# Design review of a minibinder against Rsd/AlgQ

The target was Rsd/AlgQ from Gammaproteobacteria, a regulator of the RNA polymerase sigma(70) subunit.

Target sequence: MLAEAIIPEGVHSKALPDLVTKLYLERGTLLRRLHAIDLRPRPIAERLHQLEELCQSLVDYFALGHFEVFTALRTHRHGTRLRRLLSELDDPLADTARIAVEFNDRYGGERTRRFDQLPRDIEQLRAALVARLELEDRLLATLRA

The starting design was a helical minibinder of 63 residues: SEEILRRRFRLRRRAREVEAAASSSSSSSSSALRERRRLMRELRREFFRLMLEDMEELRRRRR

Co-folded model of the target and the binder:
Amino acid sequence: MLAEAIIPEGVHSKALPDLVTKLYLERGTLLRRLHAIDLRPRPIAERLHQLEELCQSLVDYFALGHFEVFTALRTHRHGTRLRRLLSELDDPLADTARIAVEFNDRYGGERTRRFDQLPRDIEQLRAALVARLELEDRLLATLRA
Amino acid sequence: SEEILRRRFRLRRRAREVEAAASSSSSSSSSALRERRRLMRELRREFFRLMLEDMEELRRRRR
């Protein structure tokens, strides 16, 4: 039985330490796949595979954060401070998500044949991920306080 | 919302179906591989769209 199945109330609200662990593991996978994209010439099939894997990790990471980790934070008893912080980070989080969506739209399928913009787009994605990880860590620090 | 949760569940179910078809040792013809990649690309786009919709809905509710 895979963890993907729907479970009753408490579904996808695994114990918060387990969700945080999963987030950090998936963060490592995502960053590793991002780092593997170098600018040296590569056969187009290899480049498409790398980008497909990167885009899959991108979706997995952002969805894990949004649907599972942040949901668990909202249902945790932290009172007004956590809700206020989530409201403050709302727009910056959405900004990083839009960059990830745009990257996936451009590089996430077989139609991509132009990689002349890839260096700029990878750097933009990397910057968005740095910002996202910092925002996430601010939220998670509230739990430890 | 309930609607977003149901859509997420259906998307995850479809993703599992695409993965299961890939594991069935079906022939790796060019056309089958291309169709699988198409399906995965569309699923990734739908997951991202759903996430953005949920973020906007939650933002509106915080008022």

The site lay on target helices spanning E52 to R74 and S87 to N104, plus the loop from G108 to E110. The binder's second helix ran along it. All structures here were computed, and every effect on binding is a model's prediction rather than a measurement.

Mutations always refer to the binder. Each variant was built on and compared with the reference, the best design up to that point.

## R44Q and F48V

With R44Q and F48V, predicted affinity fell sharply, and the model could not place the binder reliably. In the second helix, R44 had lain against target C55, Q56 and V59 and hydrogen-bonded to the G108 backbone. F48 had covered target L58, V59, F62, A100, V101 and N104. Both replacements were smaller, so lost reach and burial were plausible causes, though their shares could not be separated.

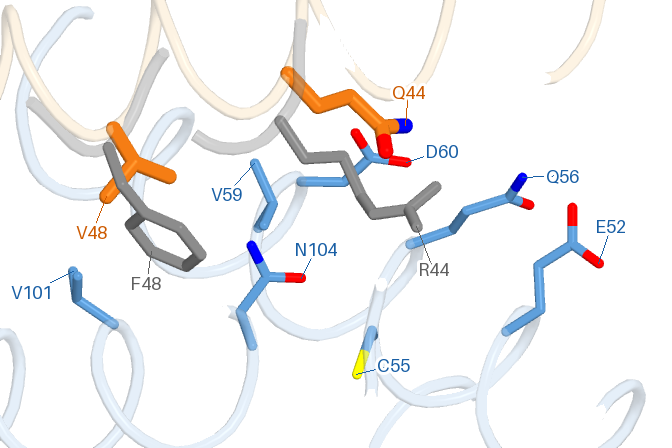
R44Q and F48V near target Q56, V59 and V101, with old side chains gray, new ones orange and target residues blue. Here and below, any dashes link polar atoms that lie close in one sampled model; the text counts only contacts that most of the models share.

## R16N

R16N scored below the reference. This first-helix arginine had no stable contact, and asparagine only grazed target A3. Elsewhere, binder F47 gained packing while binder L50 lost target F67. These mixed changes did not clearly explain the decline.

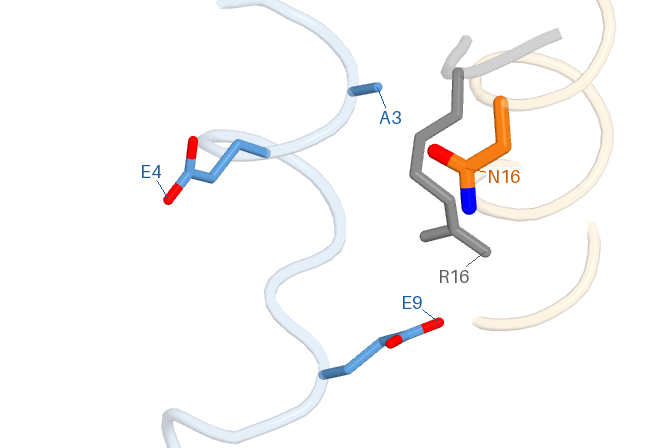
R16N with target A3, E4 and E9.

## F9Y, L50V and D54E

The variant carrying F9Y, L50V and D54E was predicted to bind far more weakly, with no dependable pose. F9, in the first helix, had made no lasting contact. L50 and D54 had both rested on target F67, and D54 had hydrogen-bonded to target H66. Shortening one side chain and lengthening the other may have spoiled that fit.

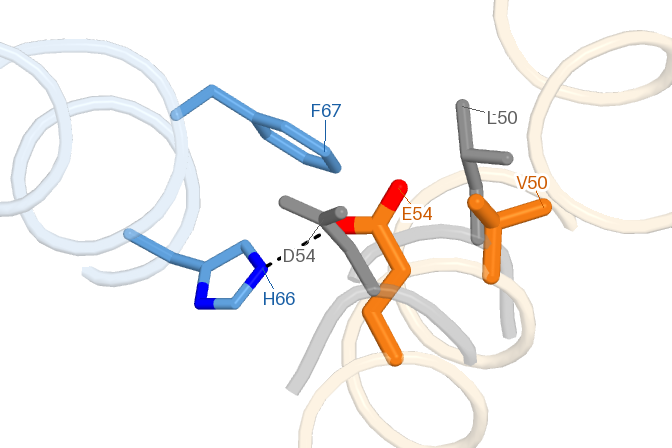
D54E and L50V beside target H66 and F67.

## R44G, L58N and R62E

Together, R44G, L58N and R62E scored far below the reference and left the binding position uncertain. Glycine removed the side chain that had reached the target loop, and it also tends to destabilize helices. L58 had only brushed target H66 and R74. R62 had formed a salt bridge with target D90, which glutamate would be expected to repel.

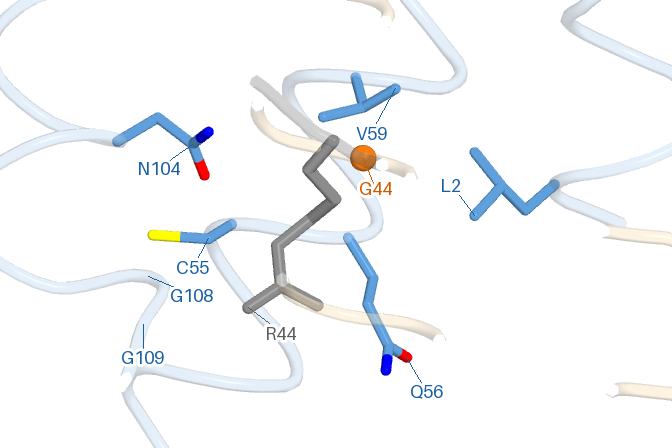
R44G with target C55, Q56, V59 and G108.

## R12Y, R16Q and F48L

Predicted affinity fell with R12Y, R16Q and F48L, and the pose shifted. Two previously unengaged first-helix positions reached the target: Y12 packed against V59, and Q16 hydrogen-bonded to D60. Binder L48 kept target V59, V101 and N104 but lost L58, F62 and A100, while binder R8 lost its salt bridge to target E68. The new contacts apparently did not repay the losses.

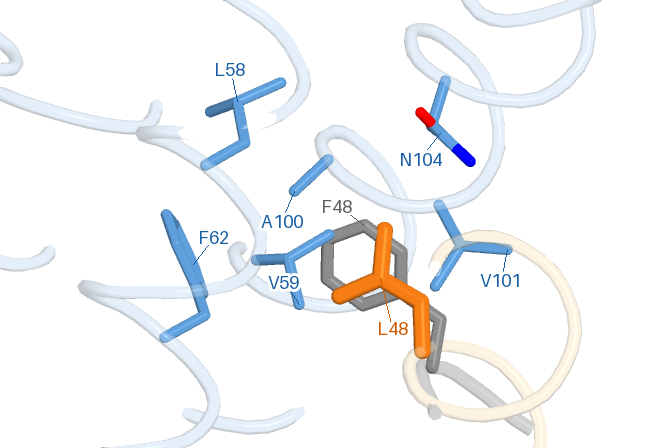
F48L among target L58, V59, F62, A100, V101 and N104.

## R45K

R45K left predicted affinity about level. Arginine had formed a salt bridge with target D105, whereas lysine just skimmed N104. That bridge seemed dispensable, although a new one between binder R41 and target E52 may have compensated.

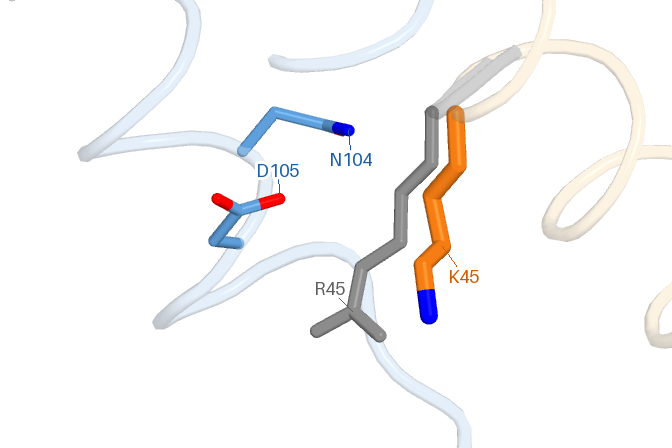
R45K near target N104 and D105.

## L58R

L58R was predicted to bind more tightly and became the reference. Near the end of the second helix, leucine's glancing contacts gave way to arginine packing against target R74, and binder R41 gained a salt bridge to target E52. Arginines can stack despite their like charges, and a polar residue may have suited this edge, but the contacts did not settle the reason.

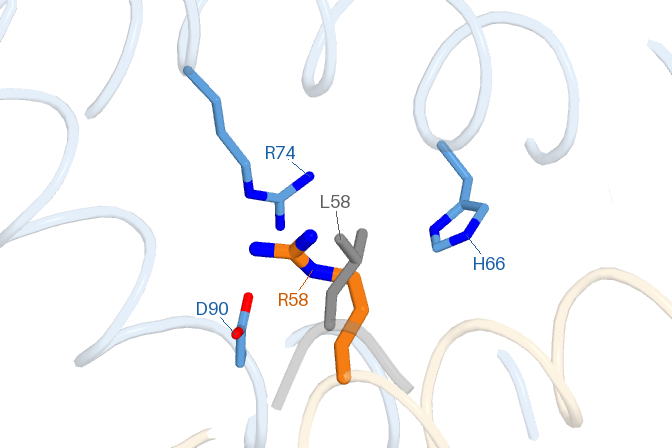
L58R with target H66, R74 and D90.

## L5Q and M55F

The pair L5Q and M55F scored above the reference and was carried forward. Position 5 went from no stable contact to a light touch on target T71. F55 kept methionine's contacts with target H66 and A94 and reached L93 instead of A97, which binder M51 and L52 now covered. A rigid ring plausibly suited this largely nonpolar patch, but neither mutation was tested alone.

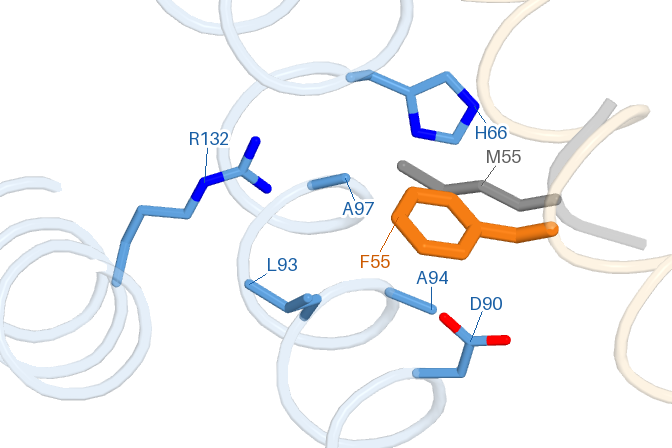
M55F against target H66, L93, A94 and A97.

## R37Q, R44H and R58Q

By the model, R37Q, R44H and R58Q made binding much less likely, and no trustworthy pose emerged. R37 had packed against target E52, and R58 against target R74. R44 had by now added a salt bridge to target E52 and a hydrogen bond to Q56. Histidine, shorter and mostly neutral, probably could not maintain that network, although the other lost arginines may also have mattered.

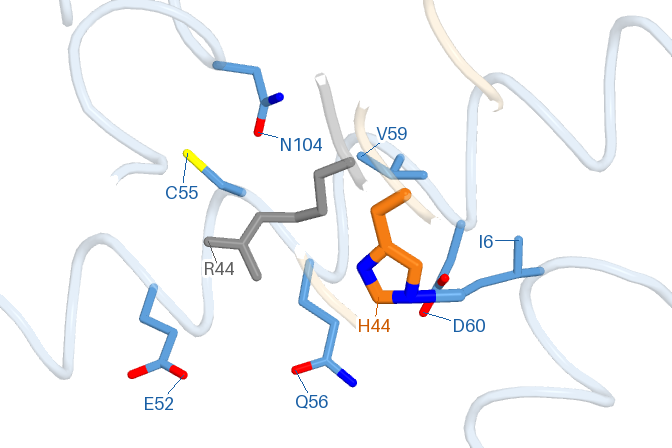
R44H with target E52, C55, Q56 and V59.

## Q5N, R41N and E56K

Q5N, R41N and E56K scored about even with the reference and were not retained. N5 no longer touched target T71. N41 lay against the target loop without arginine's salt bridges to E52 and E110, and K56 lost glutamate's bridge to target R98. Binder R45 regained target D105, so these peripheral charge pairs appeared replaceable.

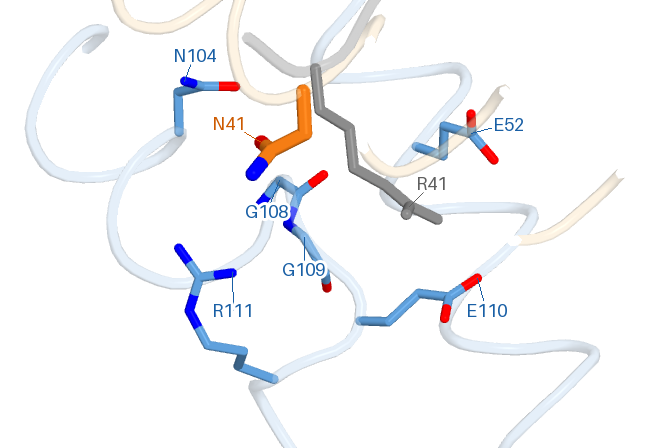
R41N near target E52, G108, G109 and E110.

## F55W and R59M

Combining F55W with R59M was expected to reduce affinity greatly. Tryptophan kept phenylalanine's partners, added target F70 and D90, and hydrogen-bonded to H66. M59 replaced an arginine near the like charge of target R98 and packed against D90, D91 and A94. These apparent gains did not explain the result. One clue lay farther away, where binder R12 lost its bridge to target E68 and binder R37 left target E52, possibly because the larger ring unsettled the fit.

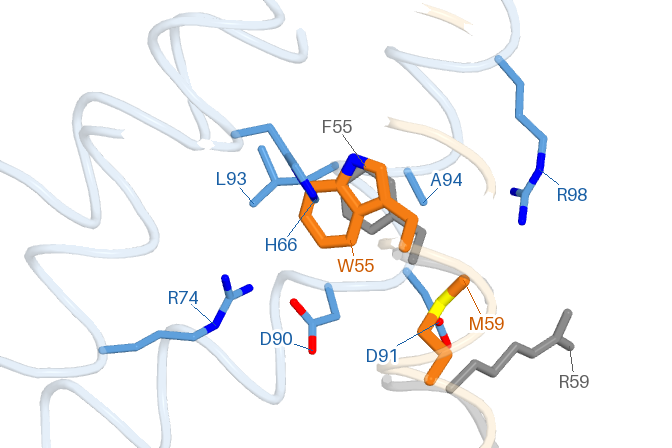
F55W and R59M with target H66, D90, D91, L93, A94 and R98.

## R41Y, R44S and R58D

Predicted affinity dropped steeply with R41Y, R44S and R58D, and the complex could not be modelled with confidence. R41 and R44 had both paired with target E52, which neither replacement could do by charge. Aspartate might have attracted target R74, but it also brought negative charge toward the region of D90. Every variant that replaced R44 had lost its pose, though always alongside other mutations.

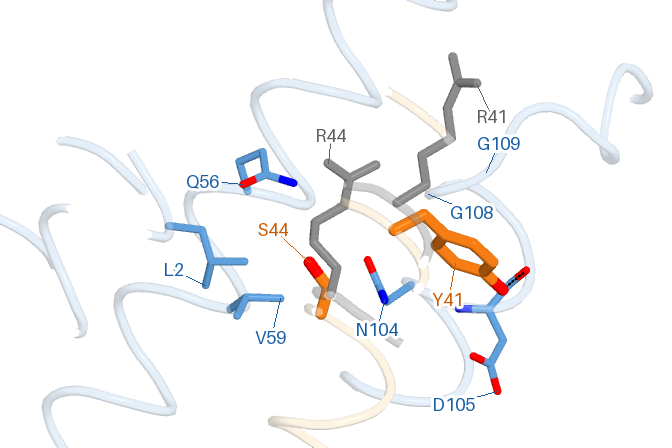
R44S and R41Y near target Q56, V59, N104 and G108.

## R41E, F48M and D54V

The combination of R41E, F48M and D54V scored far below the reference. E41 hydrogen-bonded to the backbone of target E110 but sat near its negative charge. M48 kept target V59, A100 and V101 while losing L58, F62 and N104. V54 still touched target H66 but could not hydrogen-bond to it. Repulsion, thinner packing and the missing bond could each have contributed.

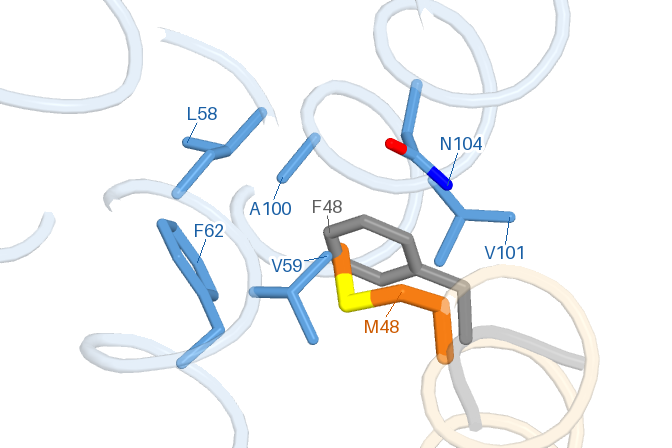
F48M among target V59, F62, A100, V101 and N104.

## R8Y, F48Y and E57L

R8Y, F48Y and E57L raised predicted affinity and gave the next reference. Y8 stayed against target F67 and E68, exchanging a salt bridge for a hydrogen bond to E68. Nearby, binder I4 reached target F67, and binder Q5 hydrogen-bonded to that residue's backbone and to target T71.

Y48 gave up target L58 and F62 but kept its other packing and hydrogen-bonded to the V59 backbone. Position 57 made no stable contact before or after. The tyrosines plausibly helped by combining aromatic packing with a polar tip, though no variant isolated either.

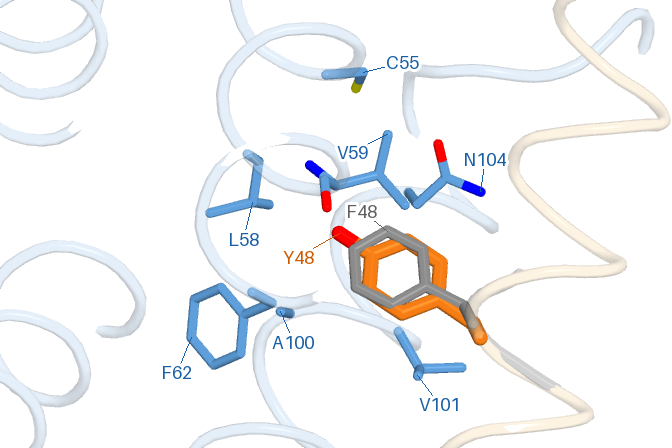
F48Y with target V59, F62, A100, V101 and N104.

## S27G and L52M

S27G with L52M made little difference to predicted affinity and was not kept. Position 27, in the binder's loop, had no lasting target contact with either residue. M52 extended leucine's contact with target V101 to A97 and R98, but the wider coverage brought no evident benefit.

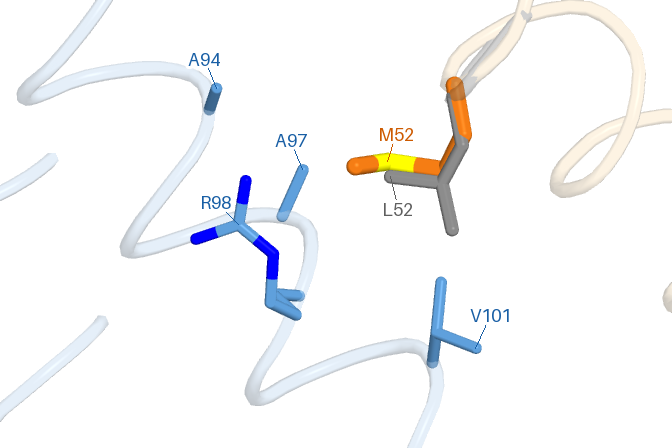
L52M beside target A94, A97, R98 and V101.

## R41A

R41A was predicted to bind about as tightly as the reference, which stayed in place. Arginine had paired with target E52 and lain along G108 to E110, whereas alanine merely grazed G108. Binder R44 also lost its bonds to target E52 and N104. The E52 salt bridges therefore seemed nonessential, suggesting that any need for R44 came from its other contacts.

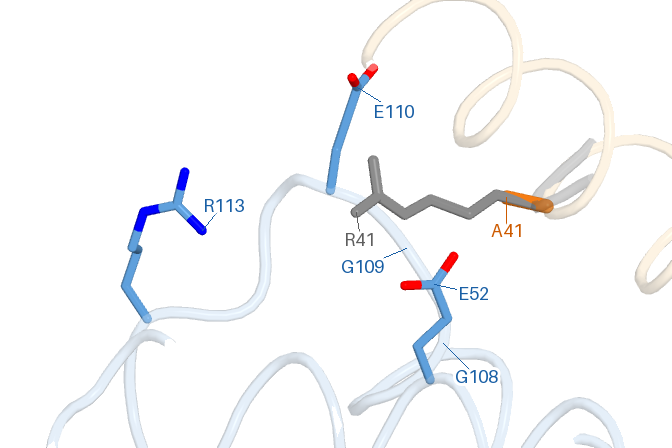
R41A near target E52, G108, G109 and E110.

## What the predictions favor

The best design carried L5Q, R8Y, F48Y, M55F, E57L and L58R. It scored far above the start, with a confidently modelled interface.

Final sequence: SEEIQRRYFRLRRRAREVEAAASSSSSSSSSALRERRRLMRELRREFYRLMLEDFELRRRRRR

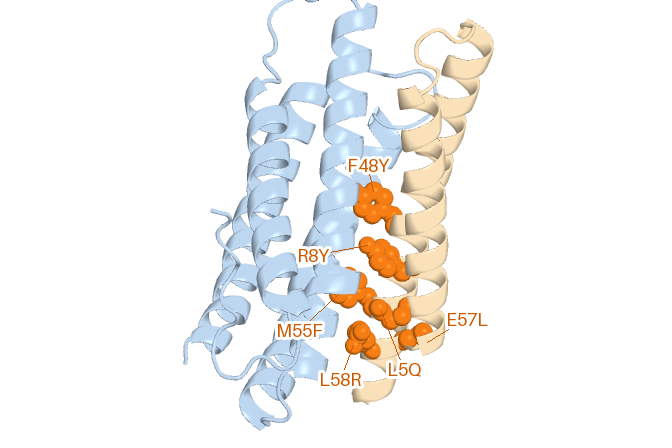
The final complex, with the target pale blue, the binder pale orange and side chains that differ from the start as orange spheres.

The predictions favored a helix carrying arginine at binder position 44, reaching across target C55, Q56 and V59 to the G108 backbone, and an aromatic residue at 48 against target V59, A100, V101 and N104. Farther along, the best design placed M51 against target F62, H66 and F67, a hydrogen-bonding aspartate at 54 beside target H66, and phenylalanine at 55 over target L93 and A94. Its first helix met target F67, E68 and T71 through Q5 and Y8. Most of these preferences were inferred from grouped mutations, while arginine at 58 was favored on its own.

Binder positions 41 and 45 tolerated losing their salt bridges, and 52 accepted leucine or methionine. The predictions argued against replacing R16 with asparagine and, less directly, against shortening R44, putting a nonaromatic residue at 48, changing D54, combining tryptophan at 55 with methionine at 59, or placing acidic side chains near target D90 and E110.